Substitutions in an antibody Fv modelled against a DUF2288 protein

A lone lysine stands near the end of a helix otherwise built from alanine, leucine, valine and tryptophan in the target, a DUF2288 domain-containing protein from Gammaproteobacteria. The sequence may represent only one domain.

Target: MTDETPVPEDTVRSKIVSETAKVGWRELMREFAGGRTLMVHSELDVIEVAYQLHMDNAALVALWLKADEVRPVSDDEAGLWYEGDRLVWASVVKPWVLVQLAE

Starting Fv: VH: QVQLVQSGAEVKKPGASVKVSCRASGYTFIFDTDSWVRQAPGQGLEWMGWILPIFGFIDYSQKLQGRVTMTTDTSTNTVYMELRTLQSDDTAVYYCARHNGSGSRSDYDYGTNVWGQGTTVTVSS VL: DVVMTQSPLSLPVTLGQPASISCRSSQSLTLSNKITFLNWFQQGPGQSPRRLIYKGSNRSSGVPDRFSGSGSGTDFTLKISRVEAEDVGVYYCMQDLLDPYTFGGGTKVEIK

This is the structural model for those sequences.
């Protein structure tokens, strides 16, 4: 017997939603400097990406990386976002912060 | 500038193991997928597997499952590929390759793909 | 396994003329989001492979614009608009959508 029954899917997604916030990019400079910020392409659902990364879905995460849909925030784009203090959706999947420009 | 430098050629007997190293220079390989590909003499390319150290993900070709192990040493920016229970048809040049070419904050160039110089492994009795 | 079929197997070319290599996969490499998991590599004599094209049509860094990739689904083409002497070697298509990732059999390009 064990109470290590997996957390239901909708509970995990709800927790991710509750931990996702819109912030100015300048507030994430410590995370960026530490190499922990991941850009999520605008066509993806940042909540779904966070969920799949949380679930260690290696195949799907690898596909997103190969597709350039999830990747580290580059120095160039970080500089541009800093200059304008762009708003981003930020979702934490420890140790990562997933970011997606909030249009 | 990213370079991948592999360990030197190996001659092995059937049943032995070989461990090939692949060291990246010029940056940390945190976000890169490191693949291993081999090429038997006069033959085409065969994918062996990949490792993505930052997430701890590893995927081996099912043909080689159980015989291959890939590991990393992030302190030296090195990936290792070990192939066990060698047979003569494992004679090949073994390449490491880094997909999307960047683990550096200053150089996220997703169009970059870098290959090591190759390591010849000869398995003979 | 996804079978990758290249044609032709051998392609003698004339310097300065165009060349074209075909690759066909046994199943679609293009997902519903339109991303295509098809790559092209070139391997010169005695050299390591280098990637020319990724995601079906994107040139890798440092690859001359005379190389172009096209196609989607199961049919793909690599074109060289004007062949140069350095373009000799074996060209491989490769899919990286499904394990095991698989290469085509190769197309040997040589100057006639």
């Amino acid at each position: 017997m064990t109470d290590e029954t997996p957390v239901p899917e909708d509970t995990v997604r709800s927790k991710i939603v509750s931990e996702t916030a819109k912030v100015g990019w300048r507030e994430l400079m410590r995370e960026f400097a530490g190499g922990r910020t991941l850009m999520v392409h605008s066509e993806l659902d940042v909540i779904e990406v966070a969920y799949q990364l949380h679930m260690d879905n290696a195949a799907l995460v690898a596909l997103w990386l190969k597709a350039d849909e999830v990747r580290p925030v580059s120095d160039d784009e970080a500089g541009l976002w800093y200059e304008g203090d762009r708003l981003v959706w930020a979702s934490v999947v420890k140790p990562w912060v997933l970011v997606q420009l909030a249009e | 500038q990213v370079q991948l430098v592999q360990s030197g050629a190996e001659v092995k007997k059937p049943g032995a193991s070989v461990k090939v190293s692949c060291r990246a220079s010029g940056y940390t390989f945190i976000f890169d997928t490191d693949s291993w590909v081999r090429q038997a003499p006069g033959q085409g390319l065969e994918w062996m597997g990949w490792i993505l150290p930052i997430f701890g993900f590893i995927d081996y070709s099912q043909k080689l499952q159980g015989r291959v192990t890939m590991t990393t040493d992030t302190s030296t920016n090195t990936v290792y590929m070990e192939l066990r229970t060698l047979q003569s048809d494992d004679t090949a040049v073994y390449y490491c390759a880094r997909h999307n070419g960047s683990g550096s904050r200053s150089d996220y160039d997703y169009g970059t793909n870098v290959w090591g110089q190759g390591t010849t492994v000869t398995v003979s009795s | 396994d996804v079978v990758m079929t290249q044609s032709p197997l051998s392609l003698p070319v004339t310097l300065g003329q165009p060349a074209s290599i075909s690759c066909r996969s046994s199943q679609s490499l293009t997902l519903s989001n339109k991303i295509t998991f098809l790559n092209w590599f070139q391997q010169g004599p005695g050299q390591s492979p280098r990637r020319l094209i990724y995601k079906g049509s994107n040139r890798s860094s440092g690859v001359p614009d005379r190389f172009s990739g096209s196609g989607s689904g199961t049919d793909f083409t690599l074109k060289i608009s004007r062949v140069e002497a350095e373009d000799v070697g074996v060209y491989y298509c490769m899919q990286d959508l499904l394990d095991p990732y698989t290469f085509g059999g190769g197309t040997k390009v040589e100057i006639k």

All structures and binding changes here are computed from modelled interfaces, and none is measured. Binder residues carry the prefix H: (heavy chain) or L: (light chain), target residues carry none, and numbering is sequential along each chain. Each mutant is made from, and compared with, the best design so far, called the incumbent.

1. L:L31→F alters CDR-L1 of the starting design, which has no reliable pose from which to read the leucine's contacts. Under this mutant, interaction with the target is predicted to be strongly favoured, and it becomes the incumbent. L:F31 lies against L60, L63, W64 and A67. A broad aromatic ring probably covers this hydrophobic helix face better than leucine can.

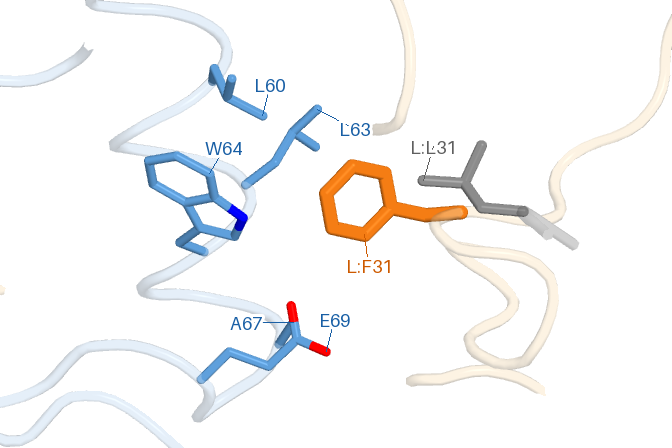
L:L31→F beside L60, L63, W64, A67 and E69, with the old side chain gray, the new one orange and target residues blue. Throughout, dashed lines are the polar contacts of just the one model drawn; a bond that most other predictions lack is treated as absent in the text.

2. H:R105→Y/L:I35→P/L:D96→E changes three loops. H:R105 hydrogen-bonds to the backbones of F32 and D75, L:I35 rests on A67 and E69, and L:D96 binds K66 through a salt bridge and a backbone hydrogen bond. In silico, the combination should lower affinity sharply, and the incumbent stays. No dependable pose emerges. Proline may distort CDR-L1, but the substitutions cannot be judged separately.

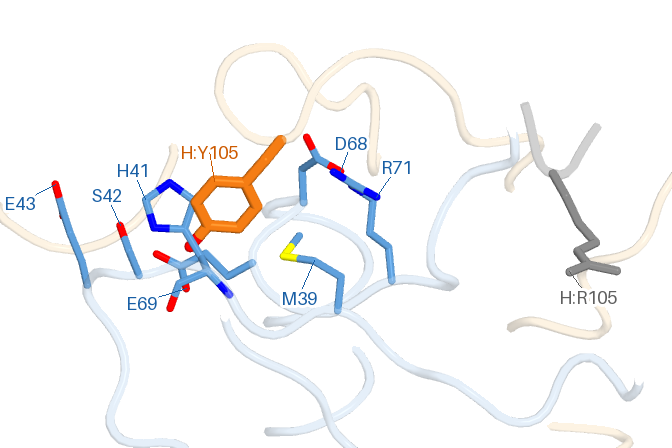
H:R105→Y, with the mutant laid onto the earlier pose, near H41, E43, D68, E69 and R71.

3. H:Y110→V/L:K55→A/L:D96→Y replaces a tyrosine that grazes L65, a lysine that touches A67 and hydrogen-bonds to the K66 backbone, and the aspartate paired with K66. Upon these substitutions, the modelled complex forms far less readily, and the mutant is dropped. H:V110 and L:A55 make no lasting contact. L:Y96 keeps the backbone hydrogen bond and leans on K66 but offers no charge. Weaker polar pairing around K66 is a plausible cause.

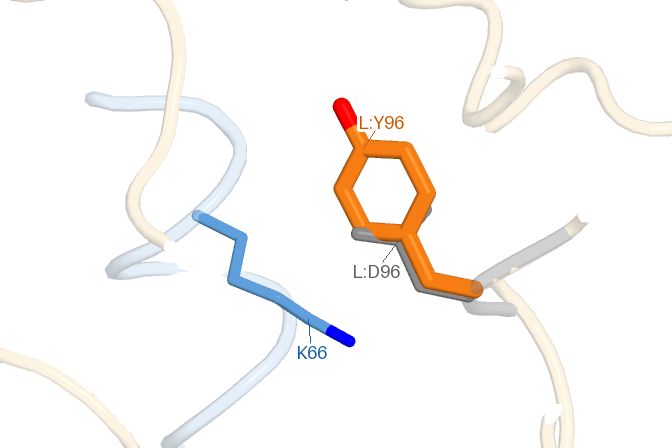
L:D96→Y next to K66.

4. H:F29→Y/H:H99→E/H:G111→K alters residues that have no stable contact with the target. Interaction is predicted to be favoured, and this mutant takes over as incumbent. H:Y29 brushes P72, H:K111 brushes K66 and D68, and H:E99 stays out of contact. H:S102 gains a hydrogen bond to D68, while packing lapses between H:L52 and L65, H:F55 and V61, and L:K55 and A67. A positive charge near acidic D68 may help, although no substitution is isolated.

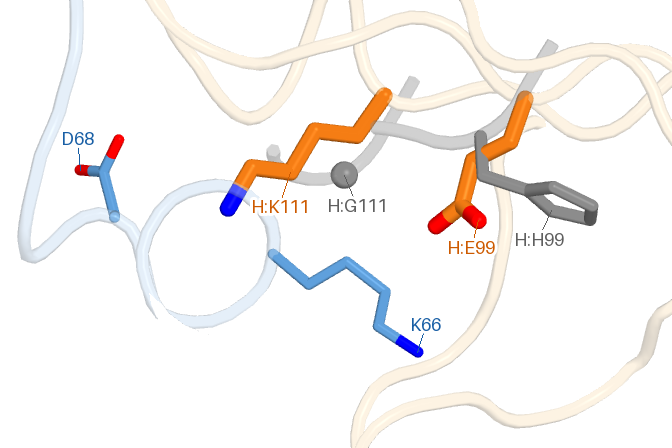
H:G111→K and H:H99→E, shown with K66 and D68.

5. L:L97→P replaces a CDR-L3 leucine that rests on L63. In silico, it should lower affinity greatly, so the leucine is kept. The mutant cannot be placed on the target with confidence. Proline probably both removes hydrophobic cover from L63 and constrains the backbone beside L:D96, the partner of K66.

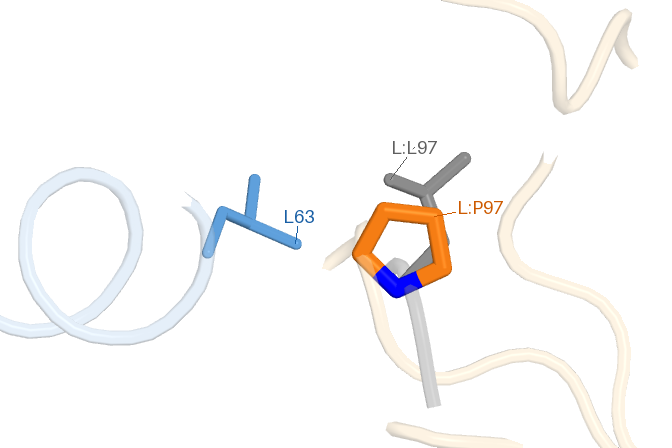
L:L97→P next to L63.

6. L:S32→A/L:K34→G removes a hydroxyl from a serine that grazes E69, along with a lysine salt-bridged to E43. Upon this change, the complex is predicted to form much less readily, and the incumbent stands. Neither new residue holds a contact, though L:N33 now packs against E69 and hydrogen-bonds to it. The lost charge pair and a more flexible loop are both possible explanations.

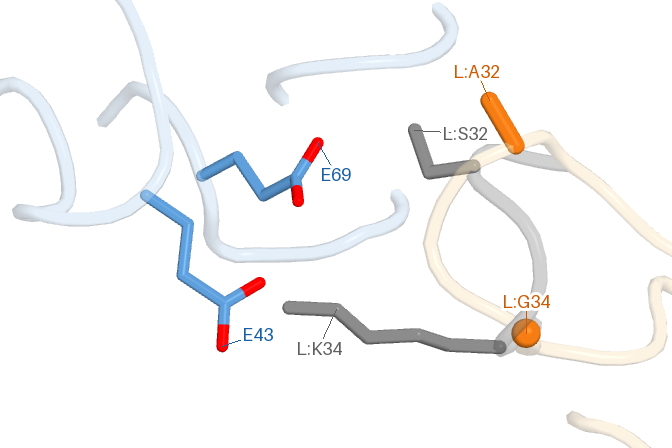
L:K34→G and L:S32→A, shown with E43 and E69.

7. H:F57→Y adds a hydroxyl to a CDR-H2 ring lying against D56, A58 and V61. Under this mutant, interaction is expected to be essentially unaffected, and the incumbent is retained. Tyrosine touches the same residues, suggesting that the shared ring does the work.

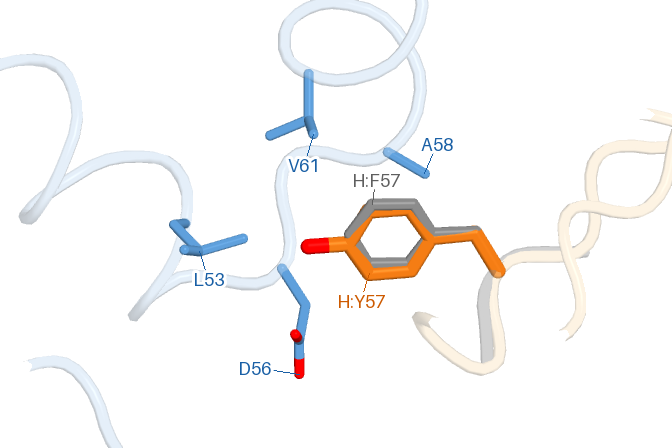
H:F57→Y among L53, D56, A58 and V61.

8. H:S104→T adds a methyl group to a CDR-H3 serine with no persistent target contact. In silico, it should not appreciably alter affinity, and it is not carried forward. H:T104 rests on P72 and forms a main-chain hydrogen bond with D75. New contacts evidently need not bring a predicted gain.

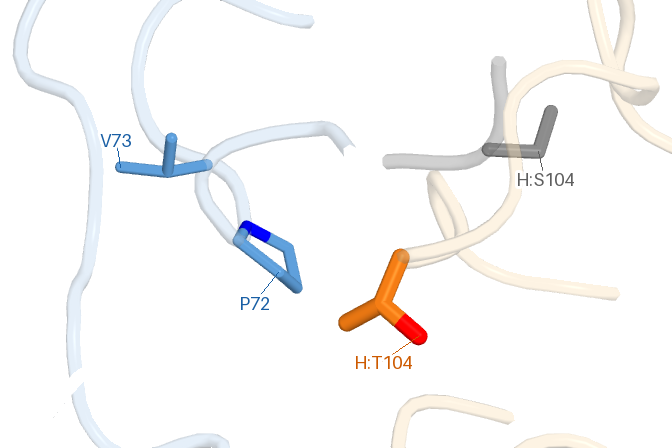
H:S104→T near P72 and V73, with the old binder laid onto the new pose.

9. L:F31→N puts a small amide in place of the ring covering L60, L63, W64 and A67. Upon this substitution, the modelled complex forms far less readily, so phenylalanine remains. L:N31 only skims E69. The salt bridges from L:K34 to E43 and L:D96 to K66 disappear, as does the hydrogen bond from L:K55 to K66, although L:D96 still touches K66 and L:N33 bonds to E69. The ring appears to seat the light chain so that its polar pairs can form.

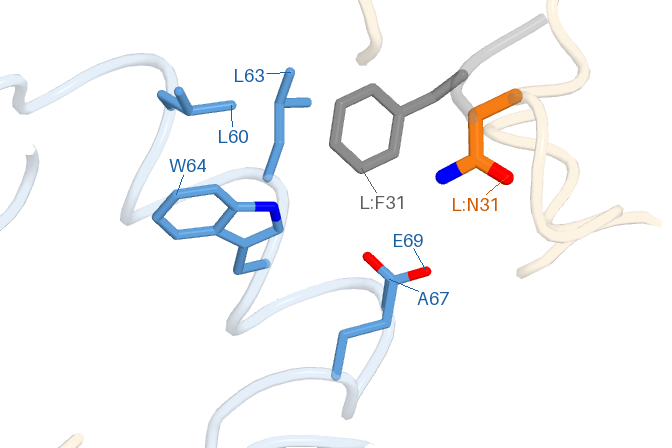
L:F31→N beside L60, L63, W64, A67 and E69.

10. H:F57→Y/H:G101→L changes the ring on D56, A58 and V61 together with a CDR-H3 glycine that has no stable contact. Interaction is predicted to be favoured, and both substitutions enter the incumbent. H:Y57 keeps those partners, and H:L101 packs against A62, L65 and K66. H:I30 gains W96, H:F55 shifts from L38 and L65 to V61, and H:S102 loses its bond to D68. Since H:F57→Y alone is neutral in mutant 7, the leucine probably supplies the gain by filling space along the helix.

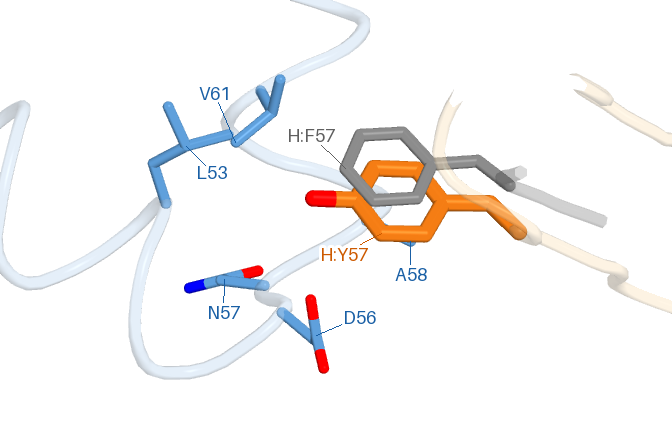
H:F57→Y among L53, D56, N57, A58 and V61.

11. H:D34→F/H:S104→T changes an aspartate and a serine, neither in steady contact with the target. In silico, the pair should lower affinity, and it is discarded. H:T104 meets P72 and H:F34 finds no partner, while H:I30 loses W96 and H:L101 loses A62. The threonine is neutral on the earlier incumbent, so suspicion falls on the bulky phenylalanine, which may displace neighbouring loops.

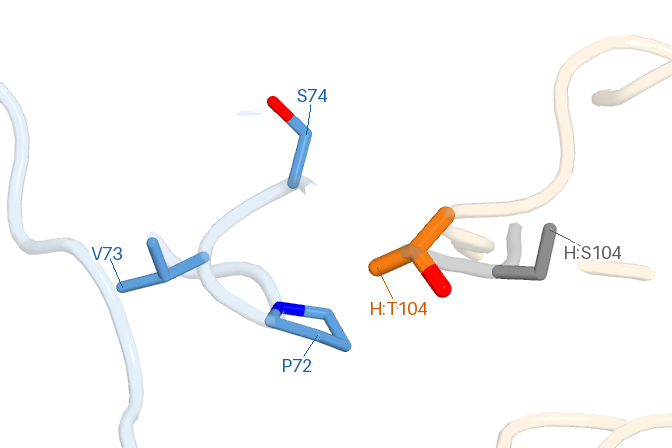
H:S104→T near P72, V73 and S74.

12. H:F31→W/H:L52→E enlarges a ring nestled among L38, L65, P72 and W96 and puts a charge in place of a leucine that grazes L65. Upon these substitutions, the complex is predicted to form much less readily, and neither is kept. H:W31 retains only P72, and H:E52 has no lasting contact. H:F55 gains L38 and L65 and L:K34 packs on E43, but H:I30 loses W96, H:Y57 loses D56 and H:L101 loses A62. Tryptophan may be too large for this hydrophobic patch, or glutamate too polar beside it.

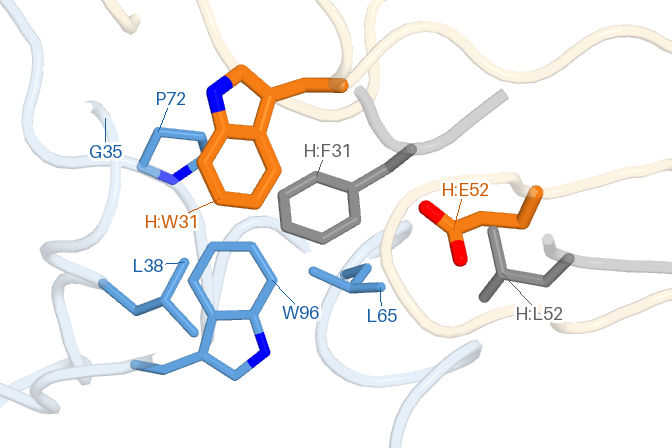
H:F31→W and H:L52→E, shown with G35, L38, L65, P72 and W96.

13. H:I30→K replaces a CDR-H1 isoleucine resting on W96. Under this mutant, predicted interaction is about the same, and the incumbent is unchanged. The lysine skims G34 and G35, and H:F55 picks up L65. The isoleucine contact seems dispensable, perhaps because other side chains also cover W96.

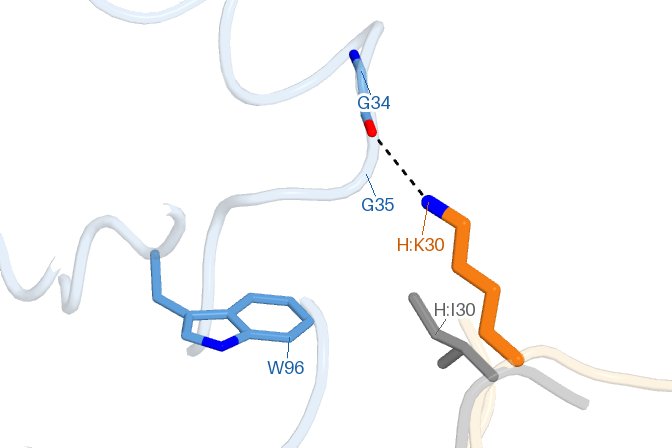
H:I30→K near G34, G35 and W96.

14. H:I58→T alters a CDR-H2 residue with no regular target contact. In silico, it should lower affinity, so isoleucine stays. Threonine likewise makes no contact. H:F55 gains L65, H:Y57 hydrogen-bonds to D56, and H:I30 loses W96. These shifts do not explain the result, which may reflect weaker support for the loop.

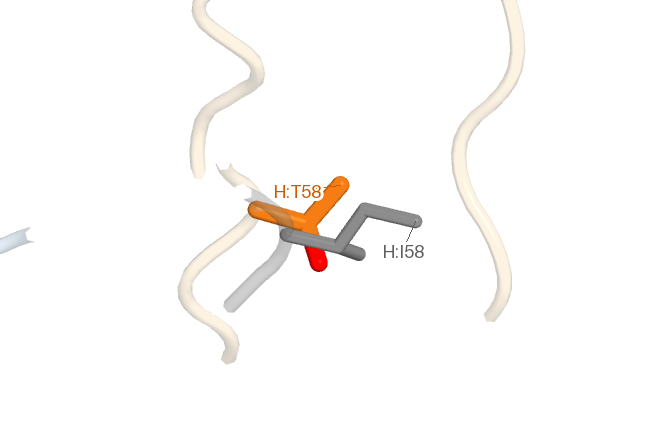
H:I58→T, with no target residue close enough to be drawn.

15. L:I35→L/L:Y101→F exchanges an isoleucine on A67 for its isomer and removes the hydroxyl of a tyrosine hydrogen-bonded to K66. Upon this change, the modelled complex forms less readily, and the incumbent holds. L:L35 still rests on A67, whereas L:F101 merely grazes K66. The missing hydrogen bond is the likelier cause, though it is not tested alone.

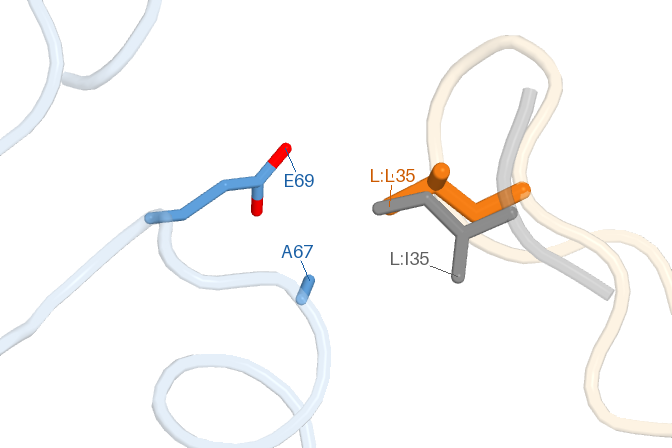
L:I35→L beside A67 and E69.

16. H:F55→W/L:F31→L changes the heavy-chain ring on L53, V61 and W96 and the light-chain ring on L60, L63, W64 and A67. Interaction is predicted to be strongly disfavoured, and both phenylalanines remain. No reliable pose is found, as in the starting design, which also has L:L31. That reversion could suffice, leaving the effect of tryptophan unknown.

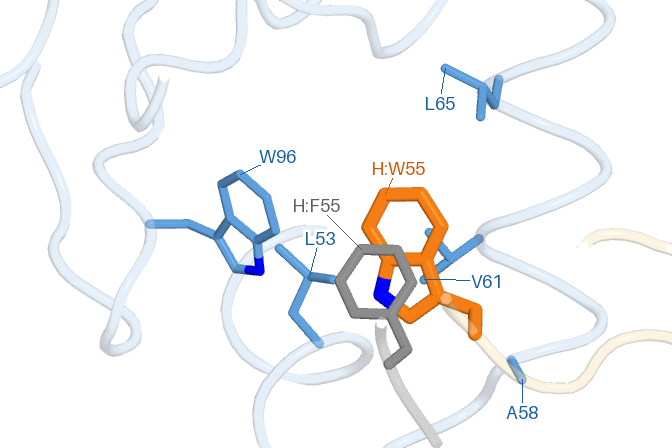
H:F55→W among L53, A58, V61, L65 and W96.

17. H:F55→Y/H:Y57→F/H:S102→G alters the ring on L53, V61 and W96, the ring on D56, A58 and V61, and a serine lightly touching L65, D68, V70, R71 and P72. In silico, the combination should lower affinity sharply, and it is not adopted. H:Y55 keeps only L53, H:F57 only A58, and H:G102 just grazes L65. Either ring serves at H:57 in mutant 7, so a hydroxyl in the hydrophobic surroundings of H:55 or a loosened CDR-H3 is more suspect.

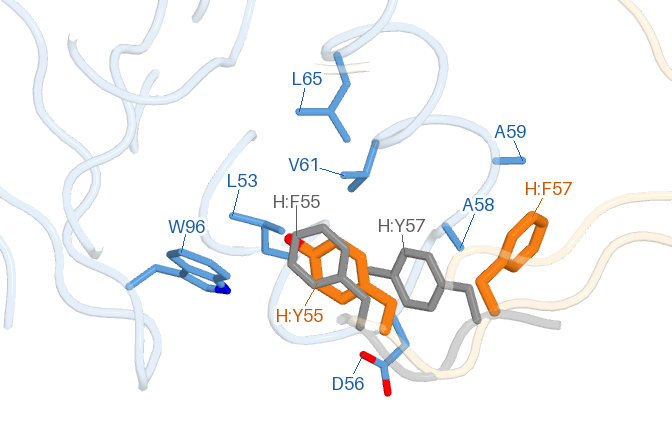
H:Y57→F and H:F55→Y among L53, D56, A58, V61, L65 and W96.

The best design overall is mutant 10, which carries H:F29→Y/H:F57→Y/H:H99→E/H:G101→L/H:G111→K/L:L31→F. It is predicted to bind far better than the start, with a moderately confident interface.

Final Fv: VH: QVQLVQSGAEVKKPGASVKVSCRASGYTYIFDTDSWVRQAPGQGLEWMGWILPIFGYIDYSQKLQGRVTMTTDTSTNTVYMELRTLQSDDTAVYYCARENLSGSRSDYDYKTNVWGQGTTVTVSS VL: DVVMTQSPLSLPVTLGQPASISCRSSQSLTFSNKITFLNWFQQGPGQSPRRLIYKGSNRSSGVPDRFSGSGSGTDFTLKISRVEAEDVGVYYCMQDLLDPYTFGGGTKVEIK

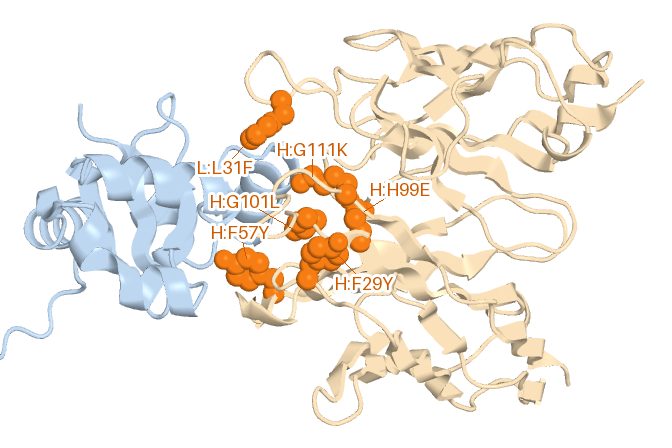
The whole final complex, with the target pale blue, the binder pale orange and side chains that differ from the start as orange spheres.

The predictions favour a binder that covers the hydrophobic helix from A58 to A67 and the nearby patch around W96. The clearest requirement is an aromatic ring at L:31 over L60, L63, W64 and A67, where phenylalanine far outperforms leucine and asparagine. Leucine is favoured at L:97, on L63, and probably at H:101, on A62, L65 and K66. Phenylalanines at H:31 and H:55 flank W96, although their replacements are tested only in combination. H:57 accepts phenylalanine or tyrosine, H:30 tolerates lysine, and H:104 appears to take serine or threonine.

Around this core, the models favour complementary polar groups. K66 receives a carboxylate from L:D96, a hydroxyl from L:Y101 and a bond to its backbone from L:K55. In the final model, acidic E43 pairs with L:K34, D68 with H:K111 and L:K55, and D75 with H:R105. The predictions argue against proline in the contacting light-chain loops and against stripping the partners of K66 or E43. With less certainty, they discourage larger or more polar side chains at H:31, H:52 and H:55. Even H:D34 and H:I58, which make no steady contact, appear best left unchanged.